Side-chain substitutions in a nanobody designed against a Parvimonas PadR family regulator

The target was a PadR family transcriptional regulator from Parvimonas, possibly just one domain of it: MFSIQGEILDFCVLAIVNRSDTYGYEITQKLMATIEISESTLYPVLRRLLKNGLLDSYDVAFDGRNRRYYRITGAGRDVLNFNKEKWNIYVKQVNQIVGGNDD

The starting binder was this nanobody (VHH): QLQLVESGGGLVQAGGSMRLSCAASGTIIDYYMGWHRQAPGKQRELVAKISFFKAEYDDSVKGRFTISRDNTKNTVYLQMNSLKVEDTAVYYCAALRFSGILVRYWGQGTQVTVSS

This is the structural model for those sequences.
Amino acid sequence: MFSIQGEILDFCVLAIVNRSDTYGYEITQKLMATIEISESTLYPVLRRLLKNGLLDSYDVAFDGRNRRYYRITGAGRDVLNFNKEKWNIYVKQVNQIVGGNDD
Amino acid sequence: QLQLVESGGGLVQAGGSMRLSCAASGTIIDYYMGWHRQAPGKQRELVAKISFFKAEYDDSVKGRFTISRDNTKNTVYLQMNSLKVEDTAVYYCAALRFSGILVRYWGQGTQVTVSS
């Protein structure tokens, strides 16, 4: 399995939070359904996305304690949508090279 | 640091057309580009934005304004047709990129005045 790091991981987390506001455990579970990742890899990503204003957060009272929810911002949606286009270009370029062509 | 310089603003009669240009000091290919405007006494608002392949518009300008980009000239355009007095504002070019750090640049603005 190819390793997913850096901007691609930022992109994946933005996509998950864009579907609905959510919290760290649920993000980890959704990512782990598709890729190999740990909570220790996720929390630096969330902190980076918060610091850059691509996500914000709020606490919800839950069973006697607070649960931190993450929410995508307008800037976050712009970055996510641009990253979808970058991904499509990247995949087309790689497929042309590894798939072989009569050119 | 990317510098953005708007041009093409001025005075135009209602119903008229005008084209704004935004020249960038460097490559814009990795930037999500846009136009915003600020009318007197109002907050700056998004007018249009453009990625590699897609343009999006504020509802107030759909069908009248067209954003485009020329990545080889590092220039973004806003074609404004069927102008209304309500379109009177300072128009700002914007560039947005995220690669670990979110970067946003603004131009100095160009005045558009639509007279009745």

The site was mostly helical, taking in target residues E7 and D10, then R48, L49 and N52 with the loop residue L54, and a face formed by A75, D78, V79, F82, E85, K86 and I89. Numbering runs sequentially along each chain and follows no antibody scheme. All structures and binding effects here were computed, so experiments might show something different.

In the starting model, the nanobody's Y32 in CDR1 and K49, S51, F52 and F53 in CDR2 lay along the target from D78 to I89. In CDR3, F98, S99, G100 and L102 covered the area around target E7, N52 and L54. Each candidate carried one substitution and was compared with the parent sequence, meaning the best design up to that point.

F52L, in CDR2, came out ahead in the prediction. The phenylalanine had rested against target F82, E85, K86 and I89, with its backbone hydrogen-bonded to E85. Leucine kept that bond and the packing on F82 and E85 but no longer reached K86 or I89, while binder F98 picked up a contact with target R48. A smaller hydrophobic side chain may have fitted this part of the helix more comfortably, even though it covered less of it. L52 became part of the parent sequence.

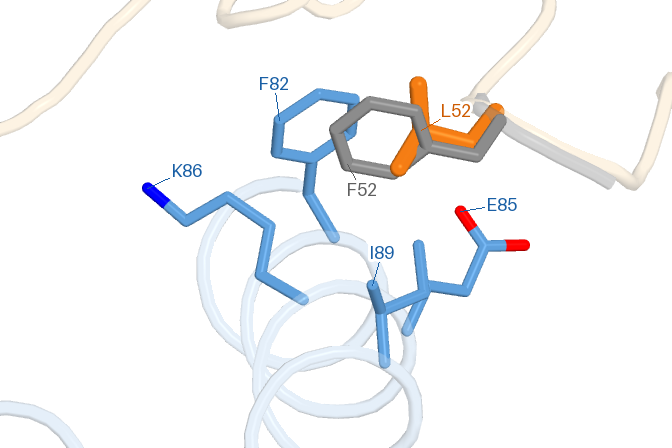
F52L, with the old side chain in gray, the new one in orange, and target F82, E85, K86 and I89 in blue. Dashes in these pictures mark polar contacts in a single prediction; the text follows the consensus of the predictions, so the two can differ.

L102T, in CDR3, was a far poorer predicted binder and was dropped. Leucine had packed against target N52 and L54 and made a backbone hydrogen bond to N52. The threonine variant could not be placed on the target reliably, so there were no new contacts to compare. Threonine is shorter, more polar and branched close to the backbone, so it probably could not supply the same hydrophobic cover for L54.

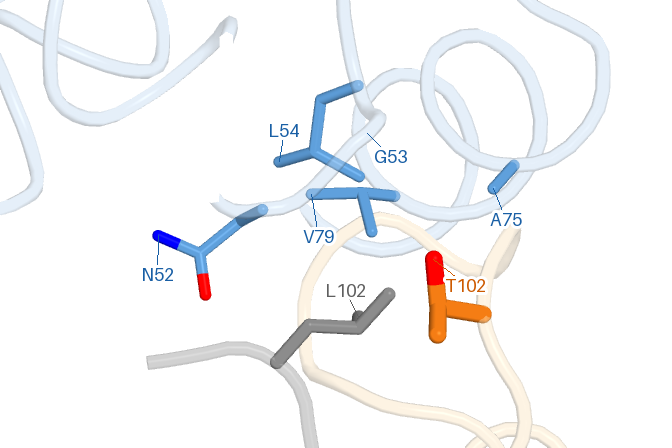
L102T, with the variant overlaid on the earlier design's pose, near target N52, L54, A75 and V79.

With D30K in CDR1, predicted binding was weaker, and the aspartate stayed. It had only grazed target F82 and K86, and lysine retained just the faint contact with F82. The charge reversal may have turned a mild attraction to K86 into a repulsion, since charges can act on each other without close packing.

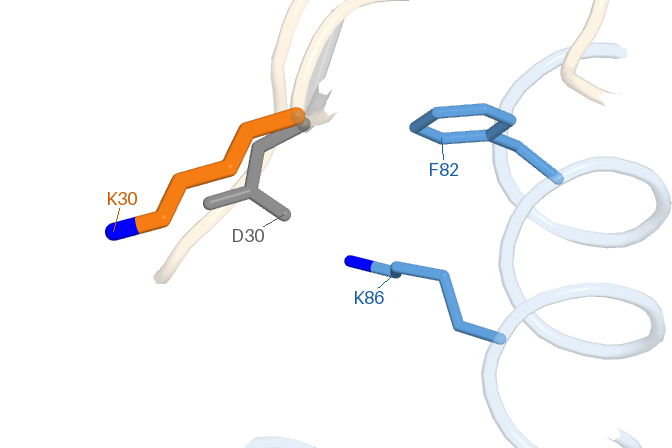
D30K beside target F82 and K86.

S51W, in CDR2, fell far behind the parent sequence in the prediction. Serine had sat against target F82 while hydrogen-bonding to E85, and with tryptophan no dependable binding arrangement emerged. The likely explanation is that the indole needed much more room than this spot offered, and the substitution also removed the hydroxyl that could pair with the glutamate. Serine was retained.

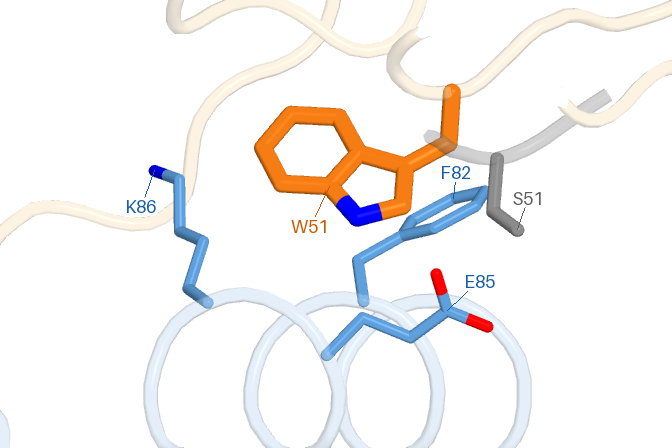
S51W with target F82, E85 and K86.

F53L, also in CDR2, left predicted binding essentially unchanged. Leucine preserved the backbone hydrogen bond and packing with target E85 but gave up the ring's contact with I89. Binder L52 also lost its packing on E85, and binder F98 its contact with target R48. Those losses apparently cost little, perhaps because the backbone bond did much of the work at this position. With no clear advantage to leucine, the parent sequence kept F53.

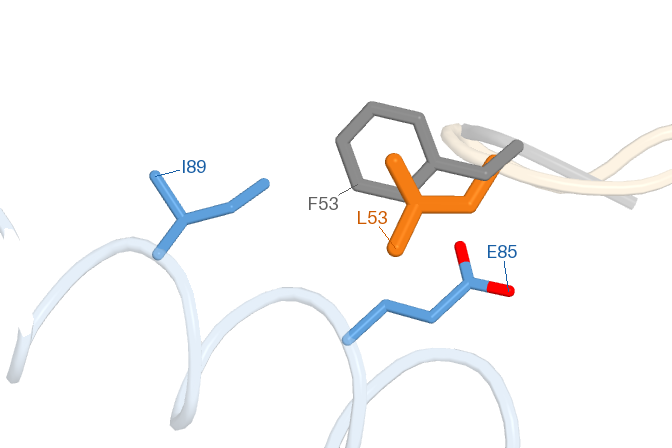
F53L next to target E85 and I89.

Y32L, in CDR1, was predicted to bind more tightly. Tyrosine had lain against target D78 and F82, whereas leucine touched only D78, and the contact between binder F98 and target R48 disappeared too. The contacts alone therefore did not explain the gain. One possibility is that a compact aliphatic side chain was easier to accommodate than a ring bearing a polar group. The substitution was carried forward, giving a parent sequence with both L32 and L52.

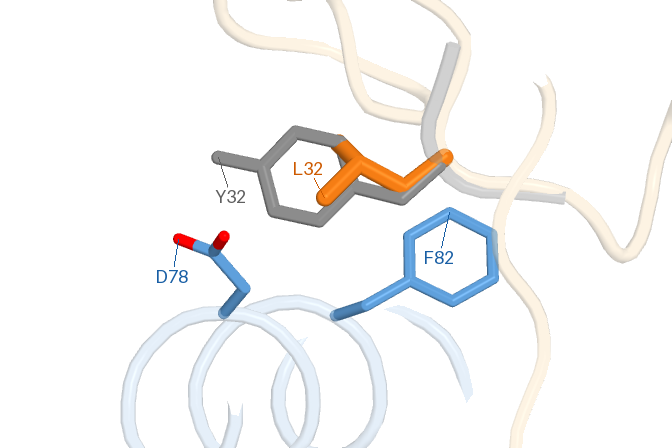
Y32L alongside target D78 and F82.

L32I, at the same CDR1 position, came out about level with the new parent sequence in the prediction. Isoleucine kept the contact with target D78 and added one with F82. Reaching F82 from here seemed to bring no net benefit, and the position accepted either branching pattern in an aliphatic side chain of this size. Leucine stayed.

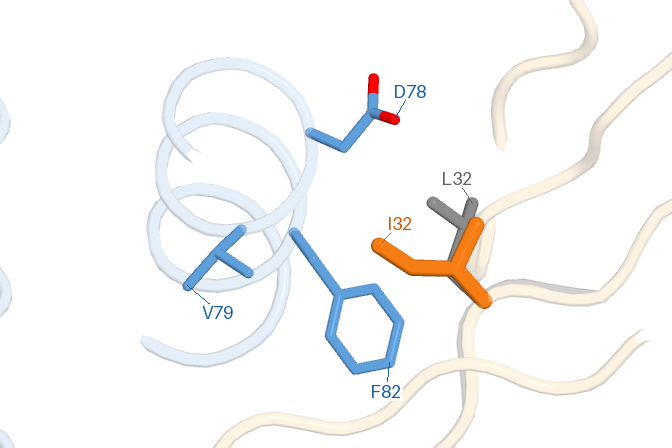
L32I with target D78, V79 and F82.

Y31F, one residue earlier in CDR1, made no appreciable difference to predicted binding and was not adopted. Both rings only brushed target F82. Because phenylalanine is tyrosine without the hydroxyl, this comparison suggested that the hydroxyl contributed little.

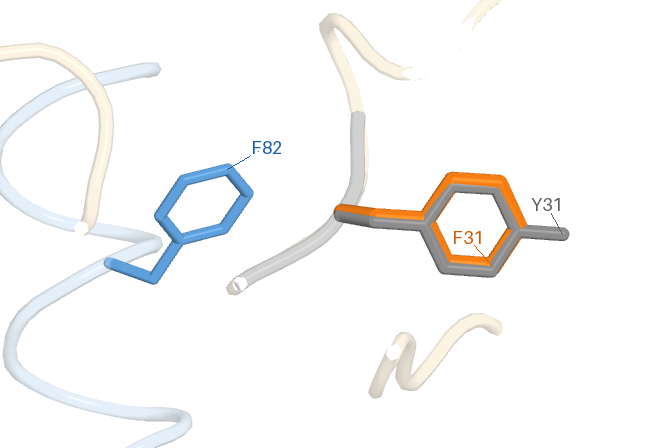
Y31F near target F82.

K54R, in CDR2, was roughly equal to the parent sequence by the score. Lysine had been at the very edge of contact with target E85, and so was arginine. The positive charge was conserved and the larger guanidinium group formed no new salt bridge, which fitted a peripheral role for this residue. K54 remained.

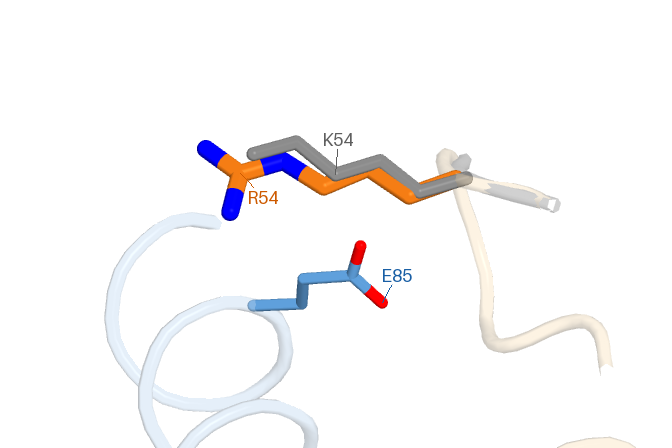
K54R beside target E85.

K49N, in CDR2, was predicted to bind much more weakly. Lysine had formed a salt bridge with target D78, which the shorter, neutral asparagine scarcely reached. Elsewhere, binder L32 gained packing on target F82 and binder L52 lost its packing on target E85. The missing salt bridge was the most plausible cause, as lysine offered both the length and the charge to meet that carboxylate. The substitution was discarded.

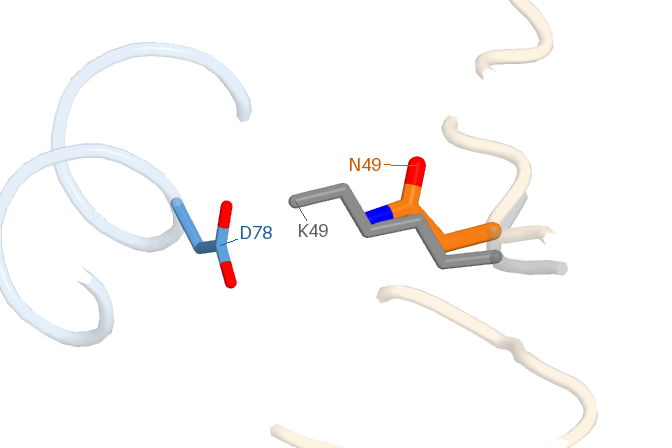
K49N and target D78.

F98I, in CDR3, was greatly inferior by the score and was left out. The phenylalanine had nestled among target D10, L49, N52, L54 and V79, joining parts of the site that are distant in sequence. Isoleucine touched only V79 and F82. The rest of the loop lost its hydrogen bonds as well, from binder S99 to target E7 and from the backbones of binder G100 and L102 to target N52. A new salt bridge between binder D30 and target K86 did not make up for this. The ring appeared both to fill a largely hydrophobic patch and to hold CDR3 where its neighbors could bond.

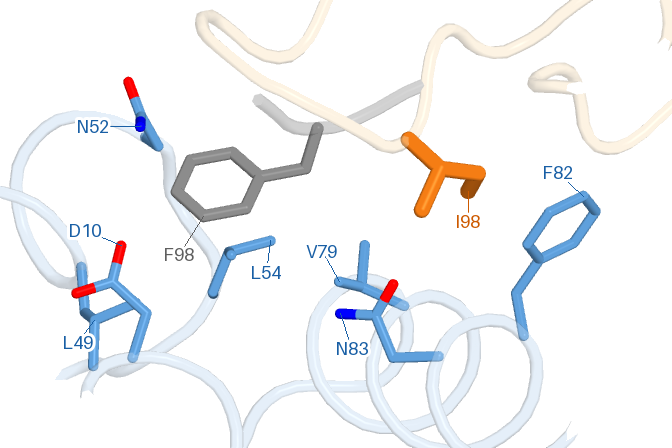
F98I among target D10, L49, N52, L54, V79 and F82.

F98M also gave a poorer predicted binder, though the drop was less severe. Like isoleucine, methionine contacted only target V79 and F82, and the same hydrogen bonds from binder S99, G100 and L102 were lost. Its flexible, unbranched chain may have been easier to accommodate, but hydrophobicity alone did not seem to replace a broad, flat ring. The parent sequence kept F98.

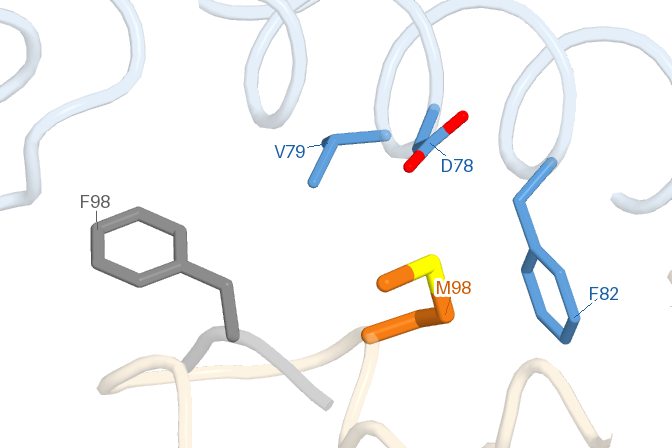
F98M, with the old binder overlaid on the new pose, near target D78, V79 and F82.

S51K, in CDR2, came out behind in the prediction. Lysine lay against target N81, F82 and E85, but it lost serine's hydrogen bond to E85 and formed no salt bridge in its place. Binder L32 gained contact with target F82, and binder L52 with target K86 and I89, so broader contact did not translate into stronger predicted binding. Taken with the tryptophan candidate, this suggested that position 51 suited a small side chain able to hydrogen-bond at short range. Serine again stayed.

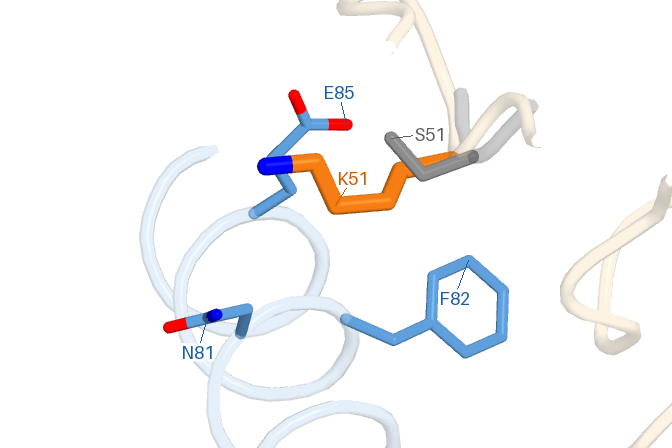
S51K alongside target N81, F82 and E85.

Predicted binding was weaker with L32H in CDR1, so leucine was kept. Where leucine had touched only target D78, histidine packed against D78 and F82, as tyrosine and isoleucine had. Since side chains with the same partners fared differently, the distinction probably lay in their shape or polarity. The two aliphatic residues were favored over the two polar rings, which may have paid more to shed water without forming a hydrogen bond to the target.

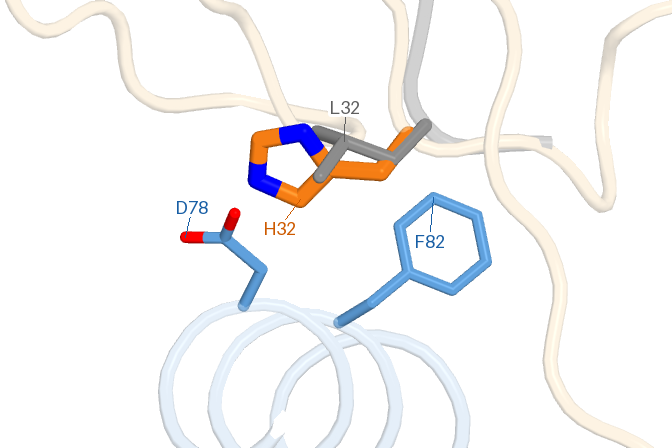
L32H next to target D78 and F82.

L52T, in CDR2, was inferior to the parent sequence by the score. Threonine held on to the backbone hydrogen bond with target E85 and added another through its side chain, but it lost leucine's packing on F82 and E85. Binder L32 came into contact with target F82. A surface hydrogen bond has to compete with water, so the new one may have been worth less than the hydrophobic packing it replaced. L52 was retained.

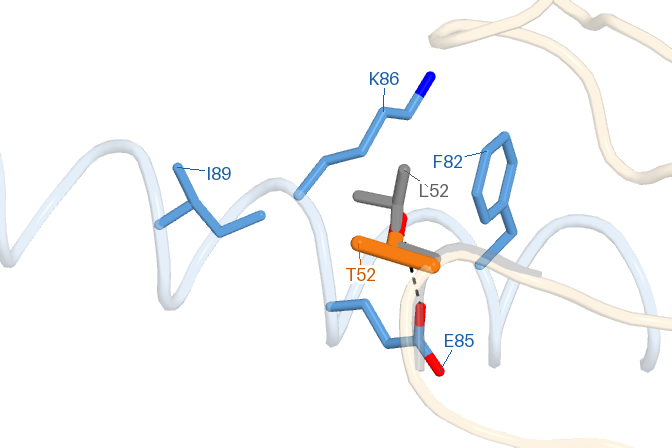
L52T with target F82, E85, K86 and I89.

K49H, in CDR2, produced a much poorer predicted binder and was set aside. The parent's lysine had paired with target D78, while the histidine variant yielded no complex certain enough to interpret. Histidine is shorter and mostly uncharged at neutral pH. As with asparagine, the result pointed to a need for a positive charge that could reach the aspartate.

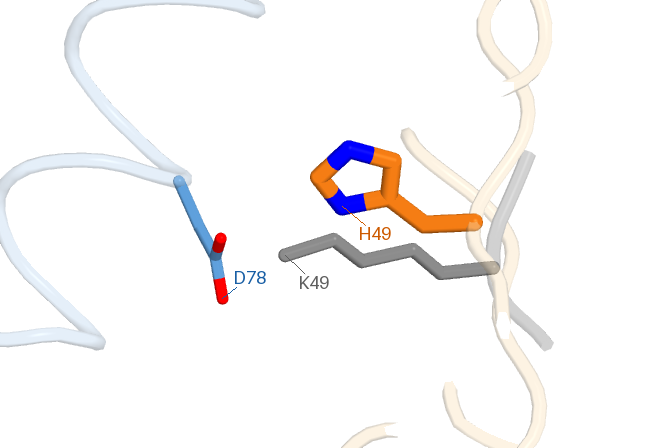
K49H near target D78.

With F98E in CDR3, predicted binding was far weaker. The ring's packing against target D10, L49, N52, L54 and V79 could not be compared with anything, because the candidate's position on the target was too uncertain. A glutamate in the same place would have put a negative charge among hydrophobic residues and close to the acidic D10, both presumably unfavorable. Phenylalanine stayed.

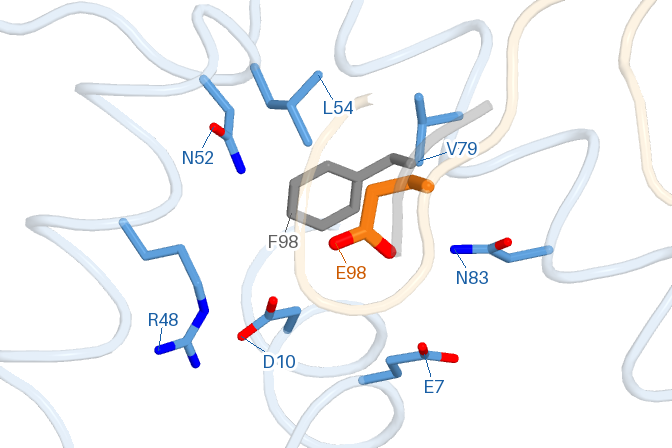
F98E among target E7, D10, R48, N52, L54 and V79.

Y31V, in CDR1, came out far behind in the prediction and was not carried forward. Valine, like tyrosine, made only glancing contact with target F82, and the one other difference was new packing between binder L52 and target K86. These contacts did not account for so large a drop. Given that phenylalanine had been tolerated, an aromatic ring here may have supported the shape of the nanobody's own loops in a way that a small, branched side chain could not.

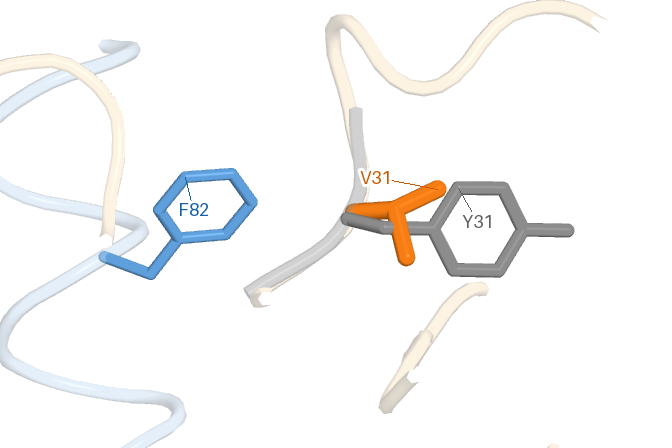
Y31V beside target F82.

The best design overall carried Y32L and F52L. It was predicted to bind more tightly than the starting nanobody, and its interface was modelled with moderate confidence. Its sequence was: QLQLVESGGGLVQAGGSMRLSCAASGTIIDYLMGWHRQAPGKQRELVAKISLFKAEYDDSVKGRFTISRDNTKNTVYLQMNSLKVEDTAVYYCAALRFSGILVRYWGQGTQVTVSS

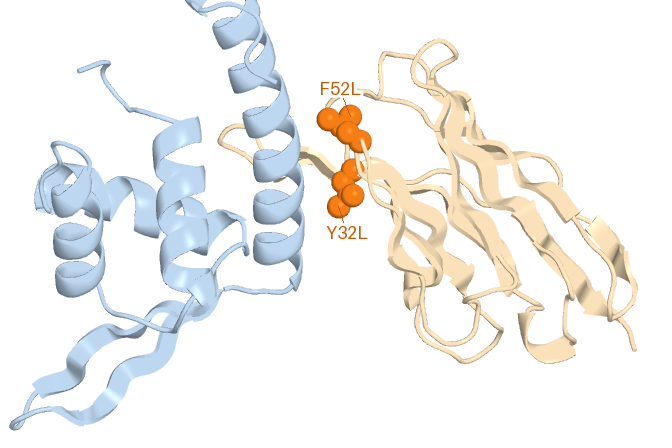
The whole final complex, with the target in pale blue, the binder in pale orange, and the side chains changed by Y32L and F52L as orange spheres.

The predictions favored a binder that held this target in two areas. In CDR3, they preferred phenylalanine at 98 against target L49, L54 and V79, with leucine at 102 beside it and the loop positioned to hydrogen-bond to target E7 and N52. Along the target helix from D78 to I89, they preferred lysine at binder position 49 for the salt bridge to D78, a small serine at 51 bonded to E85, and backbone hydrogen bonds to E85 from positions 52 and 53. Medium aliphatic side chains did best at binder positions 32 (leucine or isoleucine) and 52 (leucine), and position 31 favored an aromatic ring despite hardly meeting the target. Positions 53 and 54 tolerated the conservative substitutions tried.

On the same predicted evidence, the things to avoid in the binder were losing the ring at 98 or 31, shortening and neutralizing 49, enlarging 51, putting threonine in place of leucine at 52 or 102, placing a polar ring at 32, and reversing the charge at 30 near target K86.